The target is phosphoenolpyruvate--glycerone phosphotransferase.

Target sequence: MMEILIVSHSEAIAKGVKALLEQMAQDVVVKVTGGIDGEIGTSIDDIMQMFDSVEGEALCFYDIGSSKMNIEMALEMNDYSNIHIAHYPIVEGAFLASVESKIGKDYKGILESLSNNFEEK

Starting minibinder: SKVKYEDLSPEQQATVDKFKEALKKFDAEFGLSAEFFERMENVLSSIDVPEEFQRIAELFKEFLREMRERKAQ

Predicted complex (target, then binder):
Amino acid sequence: MMEILIVSHSEAIAKGVKALLEQMAQDVVVKVTGGIDGEIGTSIDDIMQMFDSVEGEALCFYDIGSSKMNIEMALEMNDYSNIHIAHYPIVEGAFLASVESKIGKDYKGILESLSNNFEEK
Amino acid sequence: SKVKYEDLSPEQQATVDKFKEALKKFDAEFGLSAEFFERMENVLSSIDVPEEFQRIAELFKEFLREMRERKAQ
């Protein structure tokens, strides 16, 4: 089952997205990180800690370019070939992905569905 | 929608209630647009939802439509 990862510049946004996804896809693992010591930003160390916790394949969503950049840096620092970046809207895209993970789609099937619903950002 | 909340099991009703609460809280905190609710409704319509979840999904879509209409006013 695909895990869903959320990286946001805001801890509150990250937690809000997790709470929303859990209502439709309760048994899908959703992990989130965001904010630095209660302030806006993203921590590469927190991202890597989240990636280290993944037990299988995951799709990773982000809100803004600085979050994306830190994800890309984390992927360069360690072997995370099981983490796939999704370049789609963080809330709507992650919601679609969580439901499709629940019905058993792999990352390729989910990315195809995302591309059918949204423009790549 | 032809699906009614009272026709759901207690577990299904709780799922619908929690979805509404979570989305209302998110909207109150971050301000969601009518376009966001439309995109969410479209997403749910695009997924081939298993039969056991179809009634819940219909009520989710009904709620999303109501929120979209409220935001458009």

Every structure and binding outcome here is a computational prediction, and none has been measured in an assay.

The first mutant is F19V/L23V/F26Y/F53H. In the binder's first helix, F19 rests on target L20, Q23 and F95, L23 on target L20, and F26 on target G16, V17 and V91. In its third helix, F53 meets target K102. Together, these substitutions sharply decrease predicted affinity. V19 touches only target M24, V23 keeps target L20, Y26 trades target V91 for L20, and H53 has no lasting contact. Binder K18 and A22 also lose their contacts. Smaller or more polar side chains probably cover this greasy surface less well, though no single substitution can be blamed. The starting design remains the template, the best design so far on which each mutant is built.

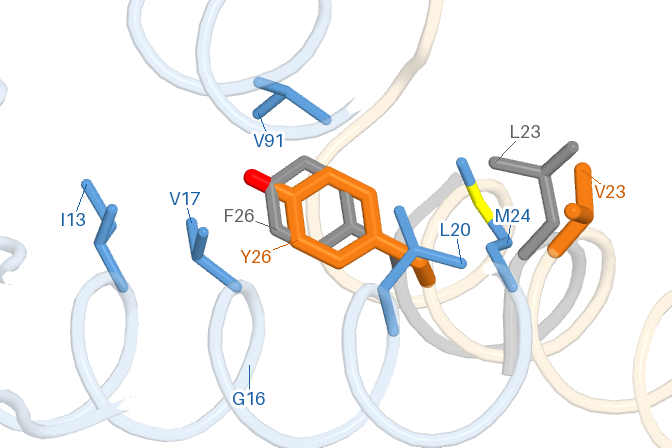
F26Y and L23V near target G16, V17, L20 and V91, with old side chains gray, new ones orange and target residues blue. Only one of the repeated predictions is pictured each time, with dashes for its possible hydrogen bonds; the text follows the consensus of the predictions, so the two can differ.

Next is A22N/V49F. Binder A22 lies against target L20, while V49, in the loop after the second helix, has no regular partner. With this pair, binding is predicted to be better. N22 only grazes target A19, L20 and Q23, but F49 reaches target M24 and V99. Elsewhere, binder F26 gains target L20 and V43 loses target F95. The ring at 49 plausibly covers hydrophobic surface that valine is too short to reach. This mutant becomes the template.

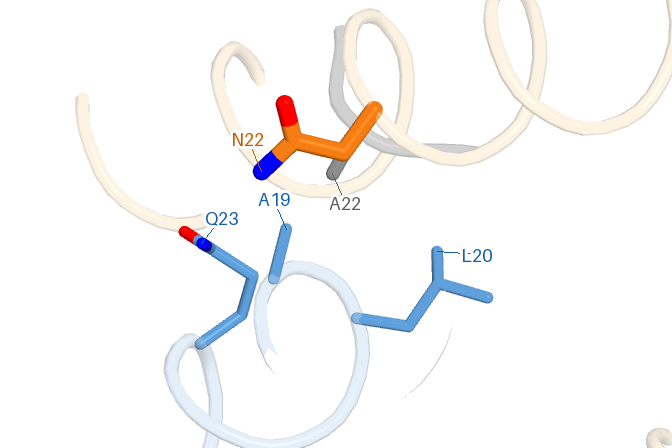
A22N beside target A19, L20 and Q23.

N22A/F53L removes the asparagine that brushes target A19, L20 and Q23, along with the ring now lying on target M24 and K102. The predicted binding outlook is neutral. A22 makes the same light contacts, and L53 keeps only target K102. Since alanine can return at no evident cost, V49F probably accounts for the previous gain. The template is unchanged.

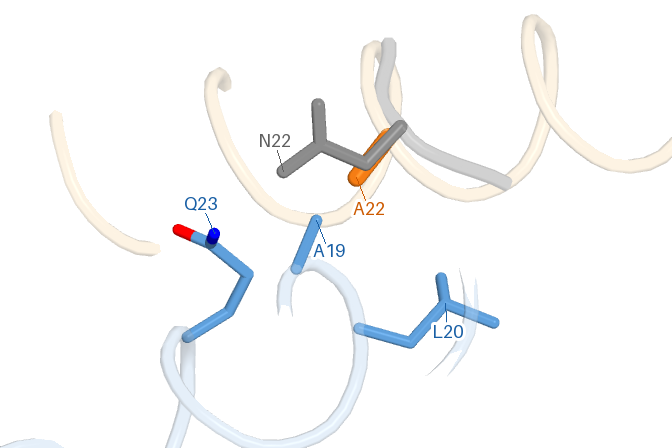
N22A beside target A19, L20 and Q23.

In F19H/P50T, the outgoing phenylalanine touches target Q23 and F95, and the loop proline touches target I103. Computed affinity stands far below that of the template, which is kept. The mutant cannot be placed reliably on the target, so its contacts are unknown. Both valine and histidine at 19 have now appeared in much poorer mutants, suggesting a need for a large nonpolar side chain, although losing proline's rigidity could also matter.

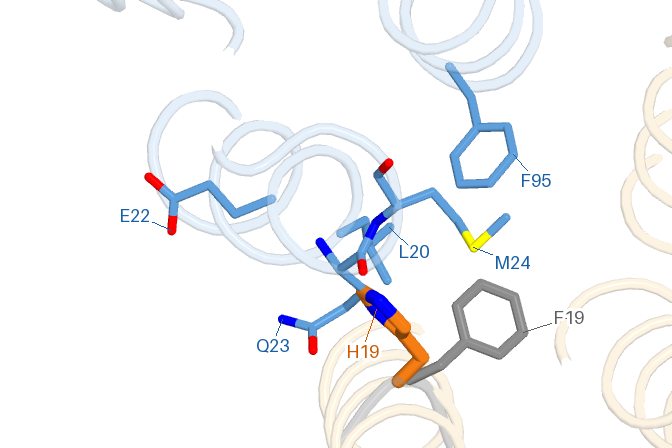
F19H laid onto the template's pose, near target L20, Q23, M24 and F95.

F49L/F53Y alters two rings that share target M24, with F49 also touching target V99 and F53 target K102. With these substitutions included, the binder is expected to track the template closely. L49 only skims target V99, whereas Y53 keeps both partners and adds a hydrogen bond to target K102. Binder I47 shifts from target L96 to E100. The new bond may offset the thinner packing, or both changes may simply be tolerated. Neither is carried forward.

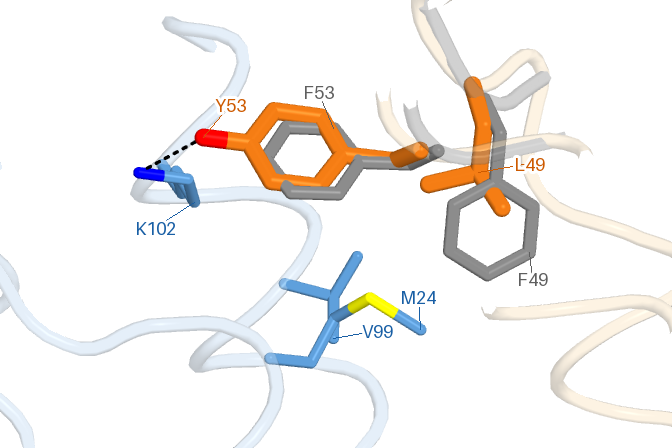
F53Y and F49L with target M24, V99 and K102.

M40N/V43W falls in the second helix, where M40 lies on target E92 and F95, and V43 on target L96 and F118. The change greatly decreases the binder's modelled affinity, and the template stays. No dependable bound arrangement emerges. Asparagine may bring an unsatisfied amide into a largely nonpolar site, and tryptophan may be too bulky for valine's space, but the two effects cannot be separated.

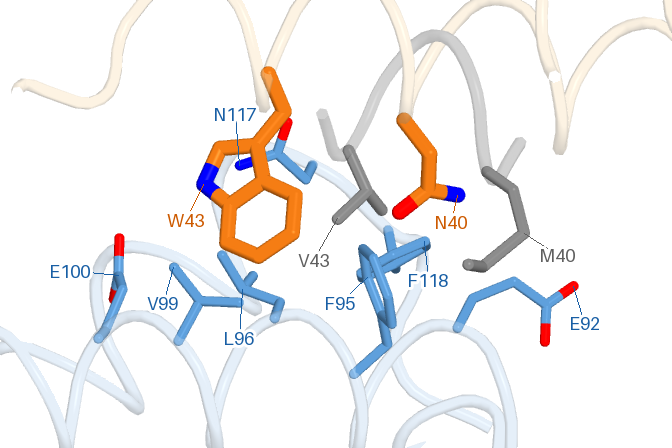
V43W and M40N with target E92, F95, L96 and F118.

V43T/I47V changes two residues that meet at target L96. Binder V43 also touches target F118, and loop residue I47 touches target V99. If these substitutions are made, binding is predicted to be far poorer. T43 retains only target L96, V47 only target V99, and binder F26 slips off target L20. Threonine swaps a methyl for a hydroxyl, and valine is one carbon short of isoleucine, so this patch seems sensitive to small losses of hydrophobic surface. Both are dropped.

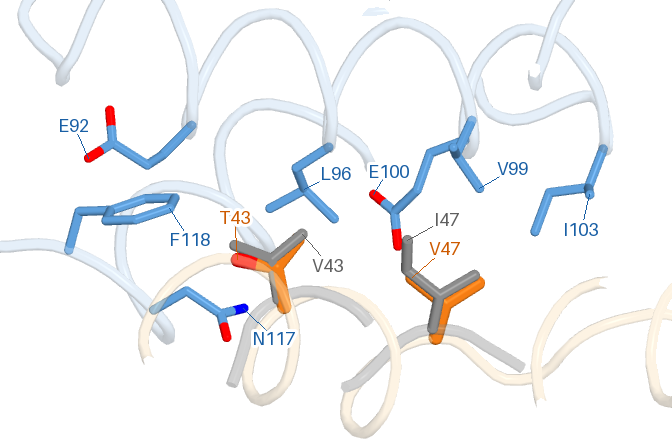
V43T and I47V with target L96, V99 and F118.

N22Y/N42Y replaces two lightly engaged asparagines, N22 near target A19, L20 and Q23, and second-helix N42 near target N117. The computed outlook for binding is strongly negative. Y22 settles against target A19 and Q23 and Y42 against target N117, while binder F26 again loses target L20. The large rings may prop the helices away from their best fit, although the contacts alone hardly explain so large a drop. The template holds.

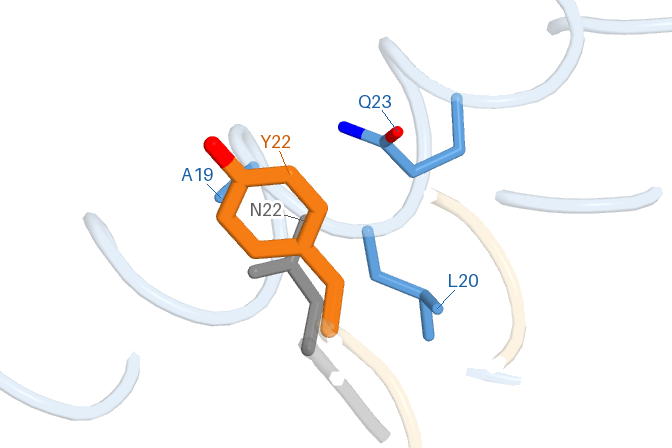
N22Y beside target A19, L20 and Q23.

In F26Y/L44R, the original F26 spans target I13, G16, V17, L20 and V91, and second-helix L44 sits on target F95. Predicted affinity falls far below the template's, and neither substitution is kept. There is no trustworthy model of this complex to inspect. Burying a hydroxyl or a charge without a polar partner is costly, and either new residue could be paying that price.

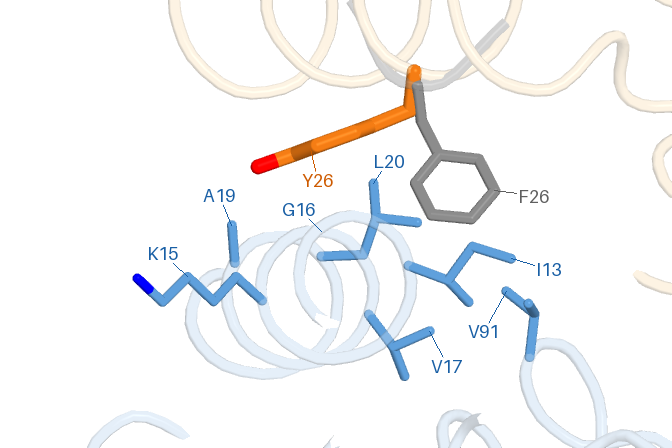
F26Y laid onto the template's pose, near target I13, G16, V17, L20 and V91.

L23I/F26L replaces the same broadly engaged F26, together with binder L23, which touches target L20. Carrying this pair, the binder is predicted to outbind the template. I23 keeps target L20, and L26 lies on target G16 and L20. Binder F19 moves from target Q23 to L20, and N22 closes onto target A19 and L20. A smaller residue that is still nonpolar at 26 may let the whole helix sit closer, though I23 could contribute too. This becomes the template.

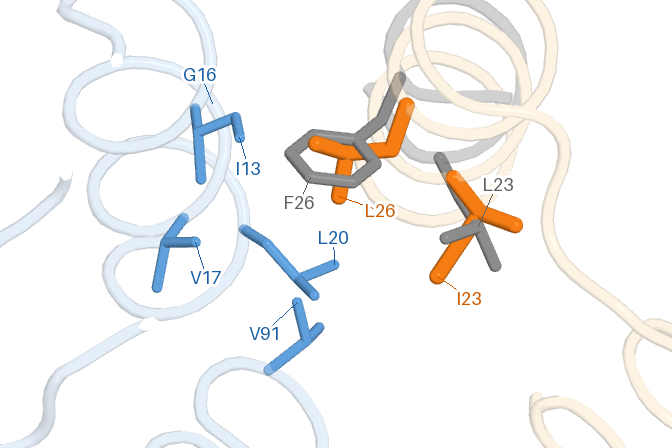
F26L and L23I with target I13, G16, V17, L20 and V91.

D48P/L59V changes a loop aspartate that just reaches target I103 and a third-helix leucine with no consistent target contact. The pair decreases predicted affinity. P48 rests on target I103, but binder P50 loses that same partner. Proline may reshape the loop, or valine may weaken the binder's own helix. The template is retained.

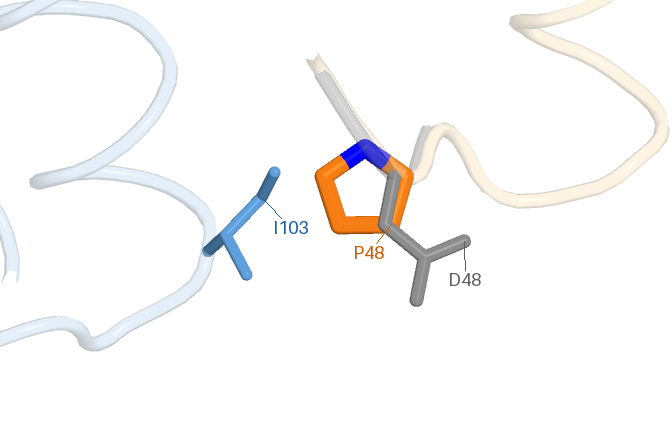
D48P beside target I103.

In S9T/F53D, loop residue S9 has no stable target partner, while F53 touches target M24 and K102. With both replaced, binding is expected to be comparable. T9 stays out of contact, and D53 keeps only target M24. Leucine, tyrosine and aspartate have now all been tolerated at 53, so the ring appears dispensable. The template does not change.

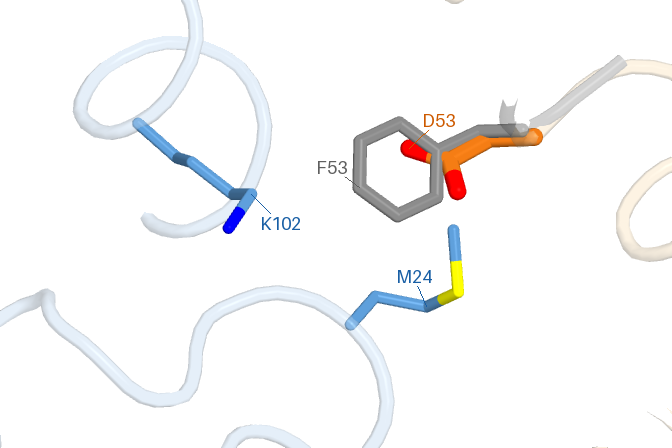
F53D with target M24 and K102.

K2P/A14Q/F30M/F53D repeats that substitution at 53 in new company. Binder K2, in the opening loop, and A14, in the first helix, make no persistent target contact, while F30, further along that helix, touches target I13. The predicted binding outlook is positive. M30 reaches both target I13 and V91, D53 again keeps target M24, and P2 and Q14 remain off the interface. Flexible methionine may fit between the target helices better than a rigid ring, but effects of the other substitutions cannot be excluded. All four enter the template.

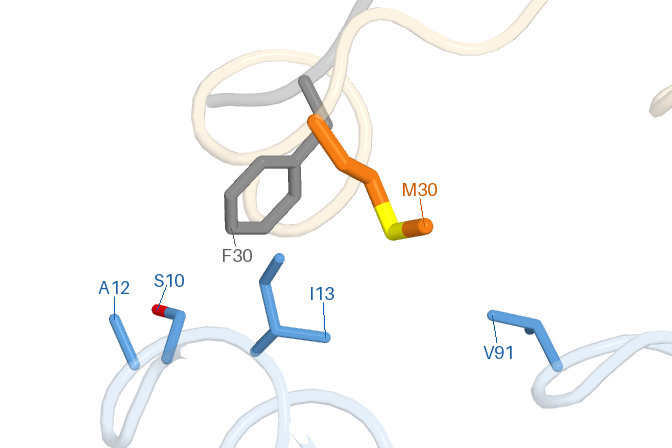
F30M with target S10, A12, I13 and V91.

E29F/M40W/I47V/F60I ranges across the binder. E29 touches target A12, M40 target E92 and F95, I47 target L96 and V99, and F60 target M24. Modelled affinity ends up far below that of the template, which stays. F29 and I60 keep their partners, W40 adds target L20 and V91, and V47 again loses target L96. Binder F19 gains target Q23, V43 gains target F95, and D53 leaves target M24 for a salt bridge with K102. Crowding at 40 and thinner packing at 47 may outweigh the added contacts.

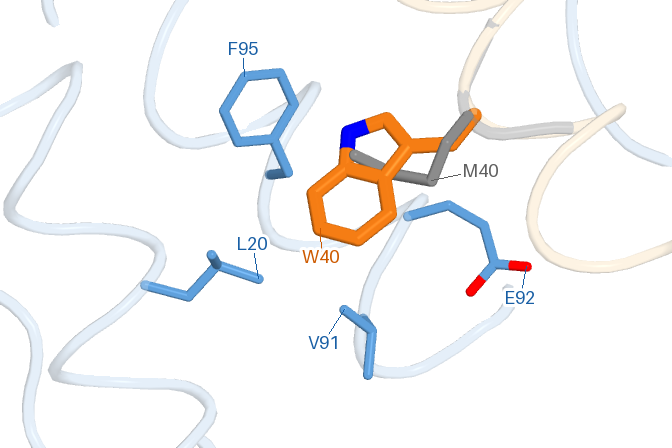
M40W with target L20, V91, E92 and F95.

M40W/N42A again replaces the methionine on target E92 and F95, this time with the asparagine that brushes target N117. If these changes are made, predicted binding is much poorer. W40 adds target L20 and V91 as before, and A42 stays in faint contact. Binder V43 gains target N117 and F60 gains target F95, but I23 loses target L20 and R39 loses its packing against target E92. Tryptophan is the likelier cause, apparently displacing its neighbors. The mutant is set aside.

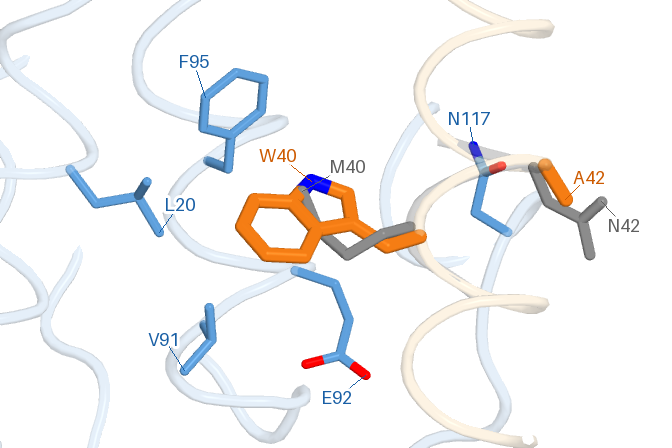
M40W and N42A with target L20, V91, E92, F95 and N117.

In N22L/M30F, the outgoing N22 lies on target A19 and L20 and by now hydrogen-bonds to the backbone of A19, while M30 touches target I13 and V91. With this pair, the binder is expected to underperform the template by a wide margin. L22 touches target A19, L20 and Q23, but its side chain cannot make the hydrogen bond, and F30 trades target V91 for A12. Binder L26 loses target V17, and E29 loses target A12. The missing bond and the returning ring could each unsettle the first helix, and neither substitution is adopted.

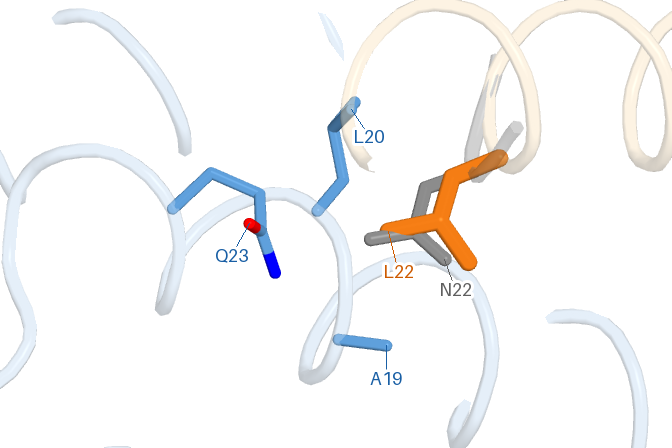
N22L beside target A19, L20 and Q23.

The best design overall is therefore K2P/A14Q/A22N/L23I/F26L/F30M/V49F/F53D, predicted to bind far better than the start through a confidently modelled interface.

Final sequence: SPVKYEDLSPEQQQTVDKFKENIKKLDAEMGLSAEFFERMENVLSSIDFPEEDQRIAELFKEFLREMRERKAQ

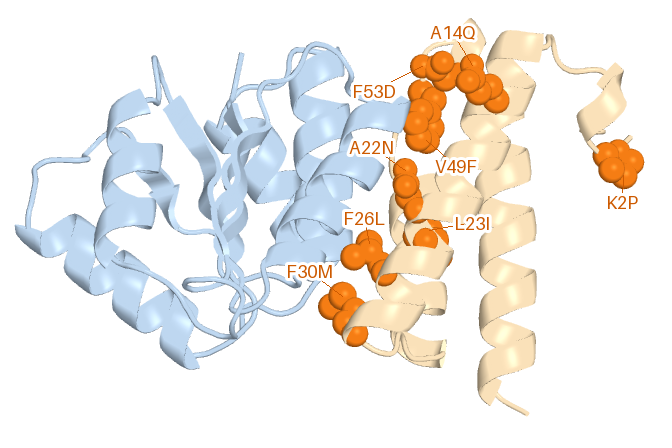
The final complex, with the target pale blue, the binder pale orange and side chains that differ from the start as orange spheres.

The predictions favor a closely fitted hydrophobic face against this target. In the binder's first helix, that means a large nonpolar residue at 19 for target L20 and F95, aliphatic residues at 23 and 26 around target L20, and methionine at 30 for target I13 and V91. Asparagine suits position 22, where it can bond to the backbone of target A19. Further along, binder F36, M40 and L44 cover target V91, E92 and F95, while V43 and I47 cover target L96, V99 and F118. A sizable hydrophobic residue at 49 extends the face toward target V99 and M24, the latter shared with binder F60. The salt bridge from binder R39 to target E92 and the hydrogen bond from binder S46 to target N117 appear in both the starting and final models, though no substitution tests them. Position 53 accepts varied chemistry.

With the caution that these substitutions come in groups, the predictions disfavor polar or charged groups at binder 19, 26, 40, 43 and 44, tryptophan at 40 or 43, bulky residues at 22, and a shorter side chain at 47. They favor side chains that fit their space and leave their neighbors seated over those that merely touch more of the target.